A tyrosine on a helix, with a cluster of arginines nearby, marks this site on the N-terminal domain of a bacterial PadR transcription regulator. The binder is an 86-residue minibinder that meets it with its third and fourth helices. All structures and outcomes here are computed predictions, and none comes from an experiment.

Target sequence: MWWDDSALLGEFEQLVLLALLRLGSGAYGAAIRREIEARAGRRLSTSMAYVTLQRLEAKGLVCSYVGDPTRSRGGRRRKHYLMHDAGRRALVRACRTFTAMAEGLEPELTGAHDA

Starting binder: SLKEFLDKLDKLIEKESKFFKSKKAKKNLKEFKEEAKEILEAKAKGASEEEIDDKIENLQQKVEPSGDKNLEKVFIFFLFILDELQ

Computed backbone of the complex, before any changes:
Amino acid sequence: MWWDDSALLGEFEQLVLLALLRLGSGAYGAAIRREIEARAGRRLSTSMAYVTLQRLEAKGLVCSYVGDPTRSRGGRRRKHYLMHDAGRRALVRACRTFTAMAEGLEPELTGAHDA
Amino acid sequence: SLKEFLDKLDKLIEKESKFFKSKKAKKNLKEFKEEAKEILEAKAKGASEEEIDDKIENLQQKVEPSGDKNLEKVFIFFLFILDELQ
Repeated sequence: MWWDDSALLGEFEQLVLLALLRLGSGAYGAAIRREIEARAGRRLSTSMAYVTLQRLEAKGLVCSYVGDPTRSRGGRRRKHYLMHDAGRRALVRACRTFTAMAEGLEPELTGAHDA
Repeated sequence: SLKEFLDKLDKLIEKESKFFKSKKAKKNLKEFKEEAKEILEAKAKGASEEEIDDKIENLQQKVEPSGDKNLEKVFIFFLFILDELQ
């Protein structure tokens, strides 16, 4: 069970799923990329965002639809992504695993104190 | 330079064209190439990130409903080329 590769999430897959939780139902690719960049303080390439979303969808961890409730009045229709229940469970498992492994390491992980 | 990235796009299309057999598939690939060139040109001219994102999403919406996995592959490789263009 713990070693089931079909449930393992790569780093960018975890970041995308976290961004989906933050953005809610209306998350399109560019918004997801920008949320990760703003929160993580790192640039994320356009290709990585789309490849990651495509991979998550192929794994059944997210689904998508073409909807634009705020842009349909004069804007562009965009592909939106939703986290599937399986994606939610995989993300929770990954976060719990990381938290368990990091427990007690906060001095090392929260600030490198240089001399 | 823009010319270097247009050459990369041309090479991608040429390499992948052997997988596009039907007249419809070849037409779709040709239309894709024209739109991809427009995106590269716009980015090289300093178009905003929002404008480029909109163009990419418009292209994606033409590619994905086609169901053509060869065209989806070309789209992904194009995004890698686009990422290299600064």

Each mutant carries swaps in the binder and is compared with the incumbent, the best design so far.

## I56W

Predicted affinity is essentially unchanged with I56W, so the starting design stays. Tryptophan rests against target Thr46 as isoleucine does, and its larger ring finds no new partner.

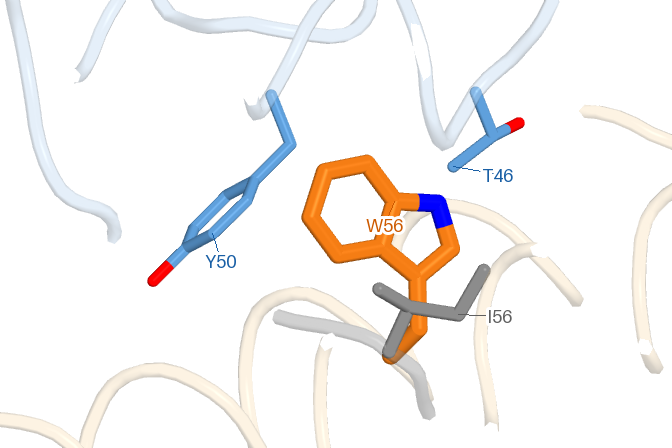
I56W beside target Thr46 and Tyr50, with the old side chain gray, the new one orange and target residues blue. In every panel, a dashed line is a polar contact in that particular model; some don't hold up in repeat predictions, and the text doesn't count them.

## E49L+E50I+Q60Y

With E49L+E50I+Q60Y, predicted affinity falls. Two glutamates at the fringe of the target's arginines become hydrophobic residues without lasting contacts. Binder Tyr60 still touches target Tyr50 but lacks glutamine's hydrogen bond to target Tyr81, and binder Glu57 loses its salt bridge to target Arg78.

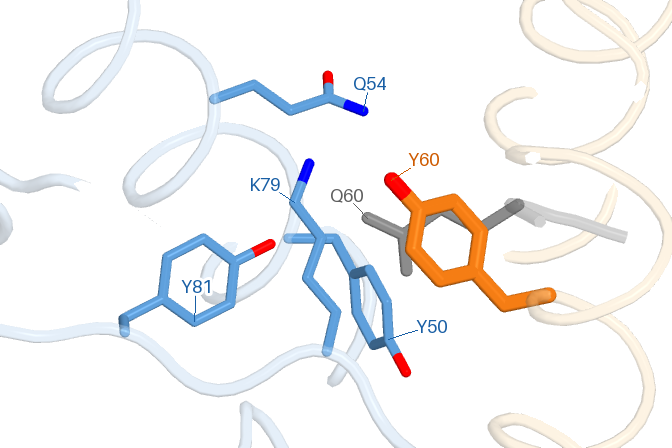
Q60Y with target Tyr50, Gln54, Lys79 and Tyr81.

## E50D+E57H+E64L

E50D+E57H+E64L is less likely to bind, by the model. The swaps at 57 and 64 remove salt bridges to target Arg78 and Lys79. Binder Asp50 forms new ones with target Arg34 and Arg78, apparently without making up the loss.

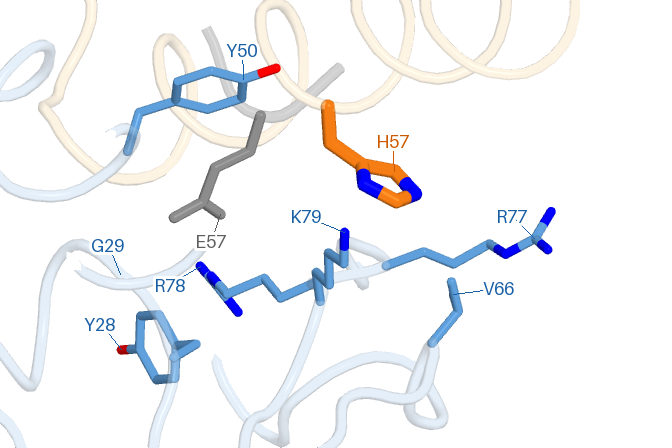
E57H near target Tyr50, Arg78 and Lys79.

## E57W+N58Q+E72F

Predicted affinity falls for E57W+N58Q+E72F. Binder Trp57 spreads over target Val66 and Arg77 through Lys79, and binder Phe72 reaches target Tyr50. However, position 57 loses its salt bridge, as does binder Asp53 with target Arg33 and Arg34. The added packing may be a poor trade for charge pairing.

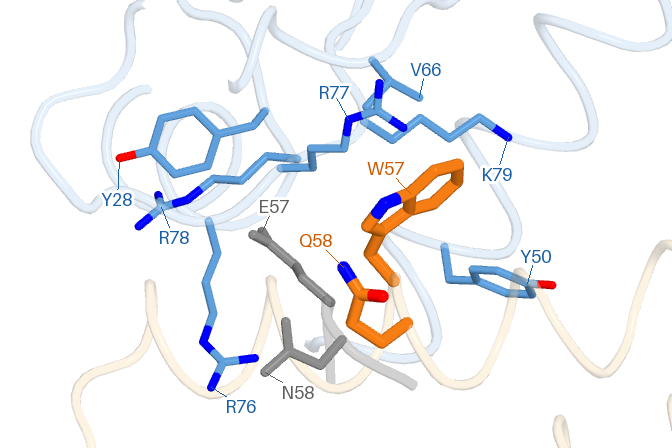
E57W and N58Q with target Val66, Arg76, Arg77, Arg78 and Lys79.

## E57D+Q60N+L82Y

E57D+Q60N+L82Y raises predicted affinity and becomes the incumbent. The shorter Asp57 leaves target Arg78 and hydrogen-bonds to target Tyr50 and the backbone of Gly29 and Ala30. Binder Asn60 keeps the bond to target Tyr81, and binder Tyr82 reaches target Thr46, where leucine has no steady contact. Binder Asn58 also gains a bond to the backbone of target Arg77. Any of the swaps could contribute.

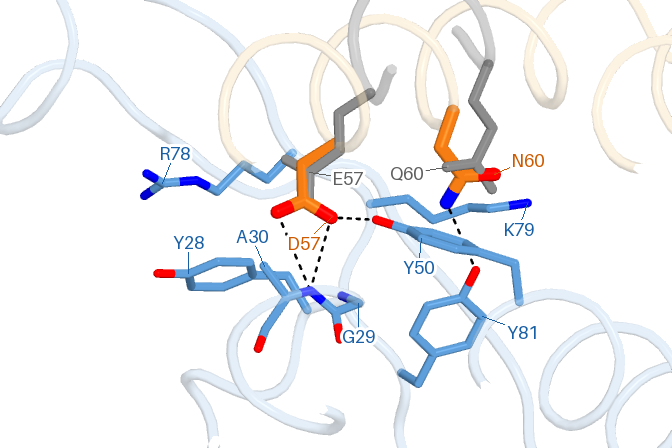
E57D and Q60N with target Gly29, Ala30, Tyr50, Arg78 and Tyr81.

## N60Q+F75V+D83H

Predicted affinity falls sharply with N60Q+F75V+D83H, and the model cannot place the binder reliably. In the incumbent, Phe75 lies against target Tyr50, while Asp83 bonds to the backbone of target Thr46 and Ser47. Losing either could matter, but the swaps cannot be separated.

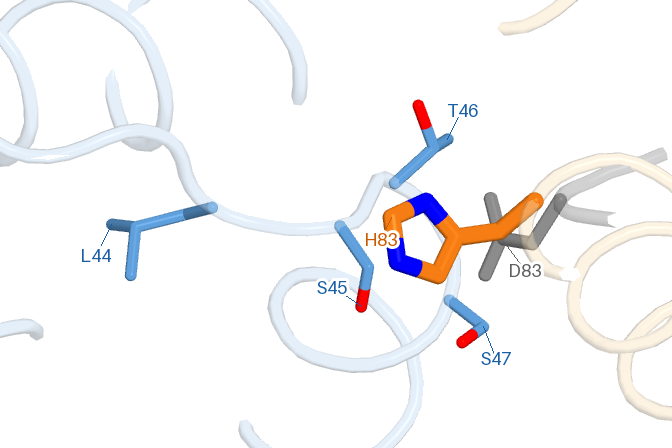
D83H, laid onto the earlier design's pose, with target Ser45, Thr46 and Ser47.

## I56Y

I56Y is far less likely to bind, by the model. Isoleucine now touches both Thr46 and Tyr50 on the target, whereas tyrosine keeps only Thr46. Binder Asp57 and Asn58 lose bonds to the backbone of target Gly29 and Arg77. Tryptophan is tolerated in the starting design, so size alone is no explanation; the incumbent's fit may be less forgiving.

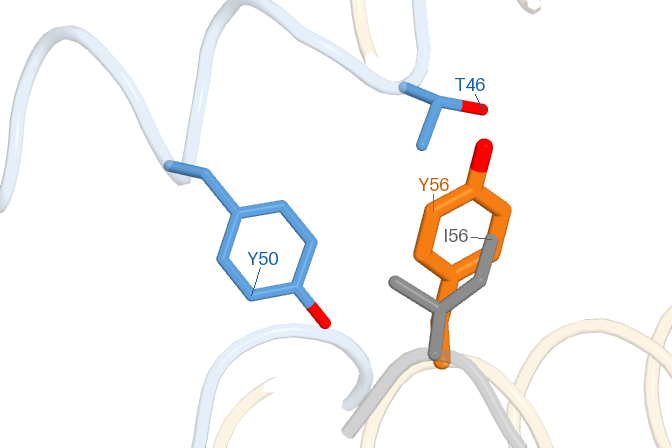
I56Y with target Thr46 and Tyr50.

## L79N

L79N brings a large fall in predicted affinity. Leucine sits against target Thr46, Ser47 and Tyr50, while asparagine retains only Ser47. A polar amide probably suits this packing position poorly, and binder Ile56 also slips off target Thr46.

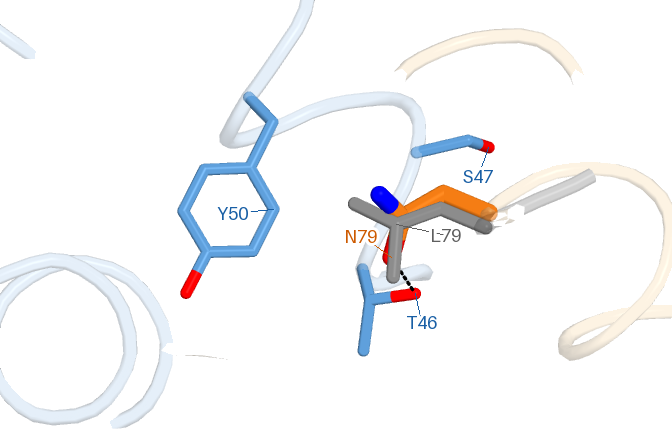
L79N with target Thr46, Ser47 and Tyr50.

## N58D+E72R+D83Q

By the model, N58D+E72R+D83Q is much less likely to bind, and no dependable complex emerges. The swaps alter Asn58, which bonds to the backbone of target Arg77, the peripheral Glu72, and Asp83 with its bonds to target Thr46 and Ser47. Their separate effects are unknown.

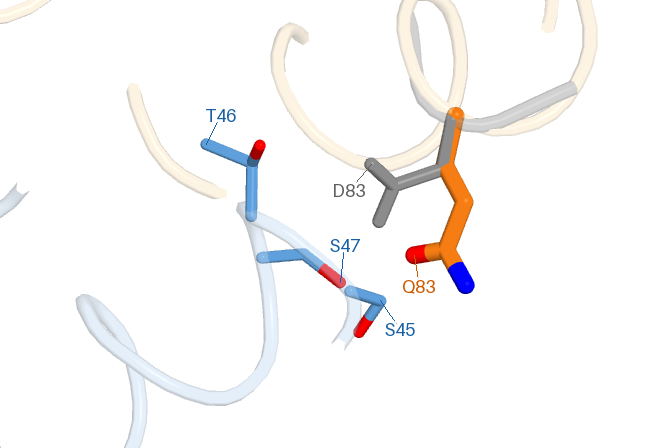
D83Q, laid onto the earlier design's pose, with target Ser45, Thr46 and Ser47.

## I76M

Predicted affinity falls with I76M. Both side chains touch target Tyr50, Val51 and Gln54, so the local contacts do not explain it. Farther away, binder Asn58 loses its bond to the backbone of target Arg77.

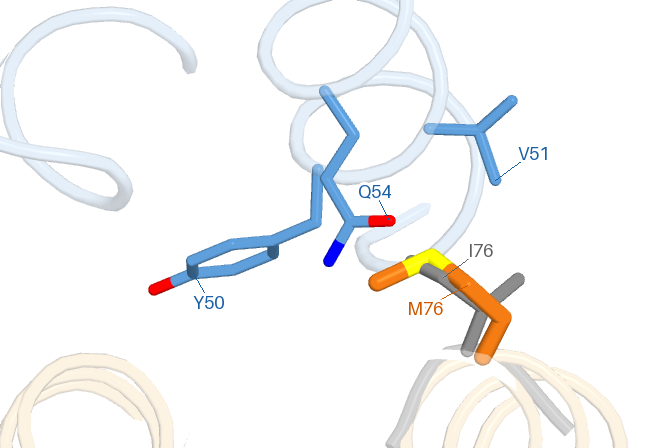
I76M with target Tyr50, Val51 and Gln54.

## D83S

For D83S, predicted affinity falls steeply. Serine still hydrogen-bonds to target Ser47 but loses the bonds to the backbone of Thr46 and Ser47. These residues begin a helix, where exposed backbone NH groups suit a carboxylate, and a short neutral hydroxyl is probably a poor substitute.

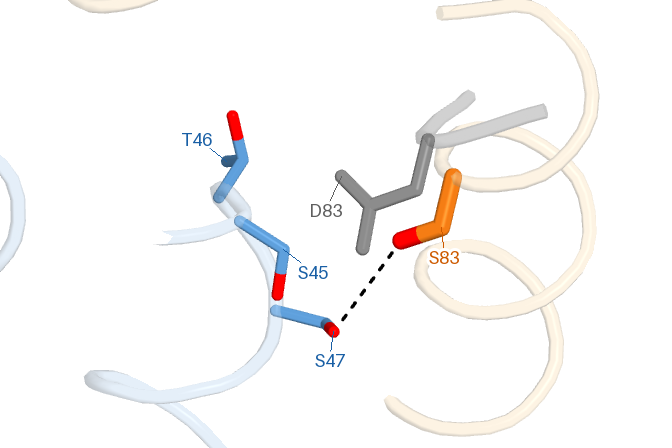
D83S with target Ser45, Thr46 and Ser47.

## N58R+N60R+L79V

N58R+N60R+L79V is far less likely to bind, by the model, which finds no convincing placement. Arginines replace the asparagines that bond to target Arg77 and Tyr81, adding positive charge near an already positive surface. Valine also shortens the side chain that meets target Tyr50. Repulsion and lost packing are both plausible causes.

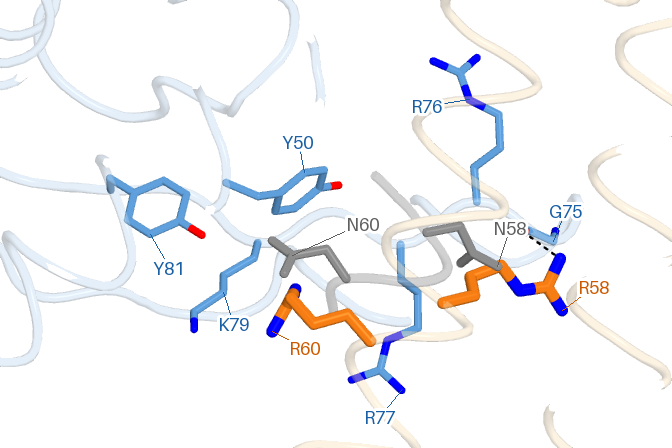
N60R and N58R with target Tyr50, Arg76, Arg77, Lys79 and Tyr81.

## D54Y

D54Y lowers predicted affinity. Tyrosine lies against target Arg78 where aspartate forms a salt bridge, suggesting that charge is worth more here than a ring.

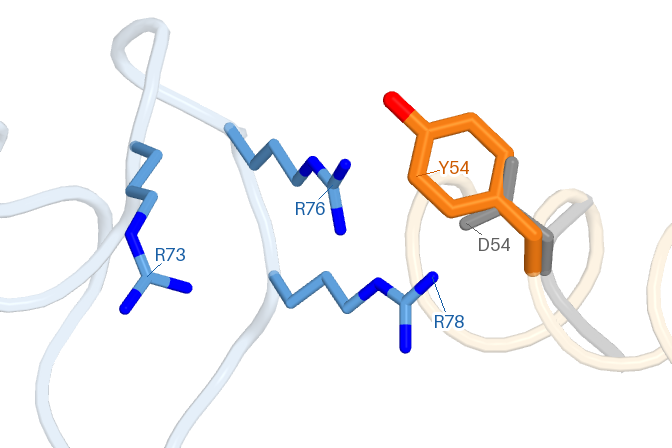
D54Y with target Arg73, Arg76 and Arg78.

## Q61A

Predicted affinity rises with Q61A, which becomes the incumbent. Alanine keeps glutamine's contacts with target Arg77 and Arg78 and exchanges Lys79 for Val66. Binder Phe80 also gains target Val51. The small, helix-friendly side chain may let the surfaces settle closer.

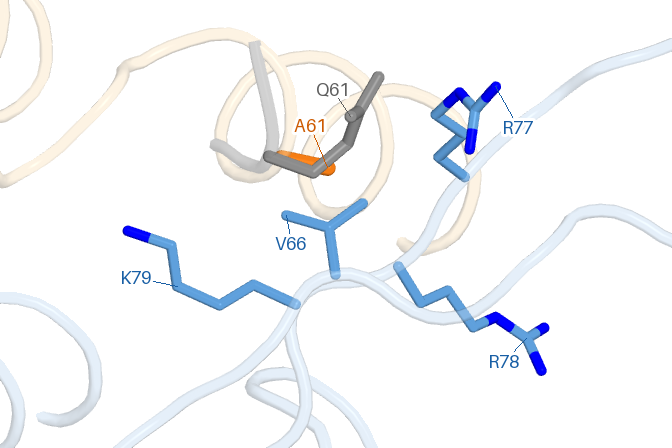
Q61A with target Val66, Arg77, Arg78 and Lys79.

## E72A

E72A leaves predicted affinity about level and is not carried forward. Glutamate only grazes target Gln54, and alanine bonds to it through its own backbone, so this side chain seems to contribute little.

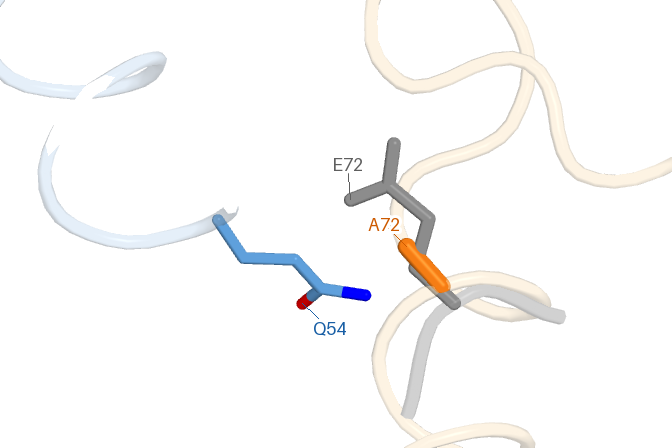
E72A with target Gln54.

## D53L+N60Y+F75M

A large fall in predicted affinity follows D53L+N60Y+F75M. Leucine gives up the salt bridges to target Arg33 and Arg34, tyrosine drops the bond to target Tyr81, and methionine loses phenylalanine's contact with target Tyr50. Each loss could contribute.

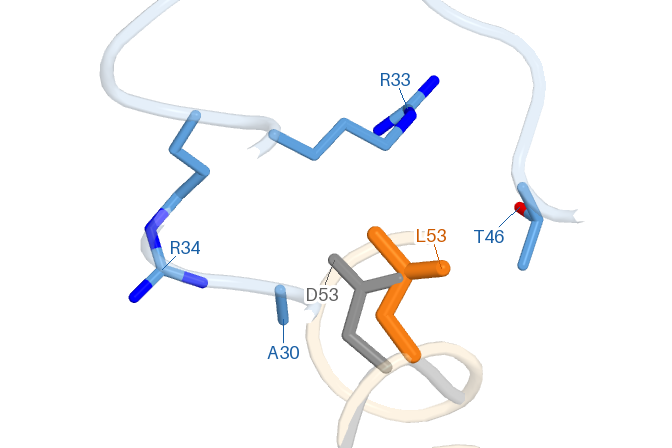
D53L with target Ala30, Arg33, Arg34 and Thr46.

## N58W+N60F+F75I

The model finds N58W+N60F+F75I much less likely to bind. The new rings touch the target but lack the asparagines' hydrogen bonds to target Arg77 and Tyr81, and binder Ile75 loses target Tyr50. Binder Asp57 also leaves the backbone of target Gly29 and Ala30. New salt bridges to target Arg78 and Lys79 apparently do not compensate.

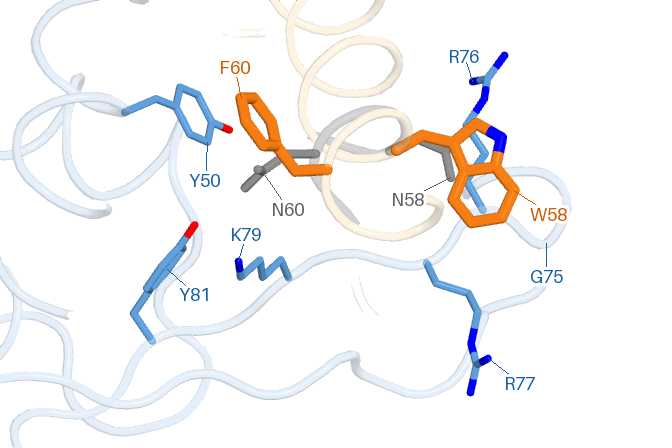
N58W and N60F with target Tyr50, Arg76, Arg77, Lys79 and Tyr81.

## What the target wants

The best design carries E57D+Q60N+Q61A+L82Y. Its modelled interface is confident, and its predicted affinity is far above that of the start.

Final binder: SLKEFLDKLDKLIEKESKFFKSKKAKKNLKEFKEEAKEILEAKAKGASEEEIDDKIDNLNAKVEPSGDKNLEKVFIFFLFIYDELQ

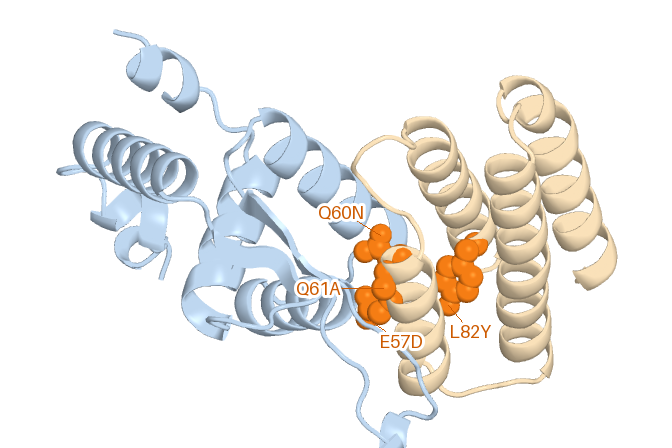
The final complex, with the target pale blue, the binder pale orange and the side chains that differ from the start as orange spheres.

The predictions favor a hydrophobic patch around target Tyr50, built from binder Ile56, Phe75, Ile76 and Leu79. Single swaps support isoleucine at 56 and 76 and leucine at 79. They also support Asp83 against the backbone of target Thr46 and Ser47, Asp54 facing target Arg78, and a small alanine at 61 near target Val66.

Other preferences rest on combined swaps and are less certain. On the binder, these are Asp53 paired with target Arg33 and Arg34, Asp57 at the backbone of target Gly29 and Ala30, Asn58 and Asn60 bonding to target Arg77 and Tyr81, and Tyr82 on target Thr46.

The predictions disfavor making position 79 polar, removing the carboxylate at 54 or 83 and, more tentatively, adding positive charge near the target's arginines or replacing short hydrogen-bonding side chains with bulky rings.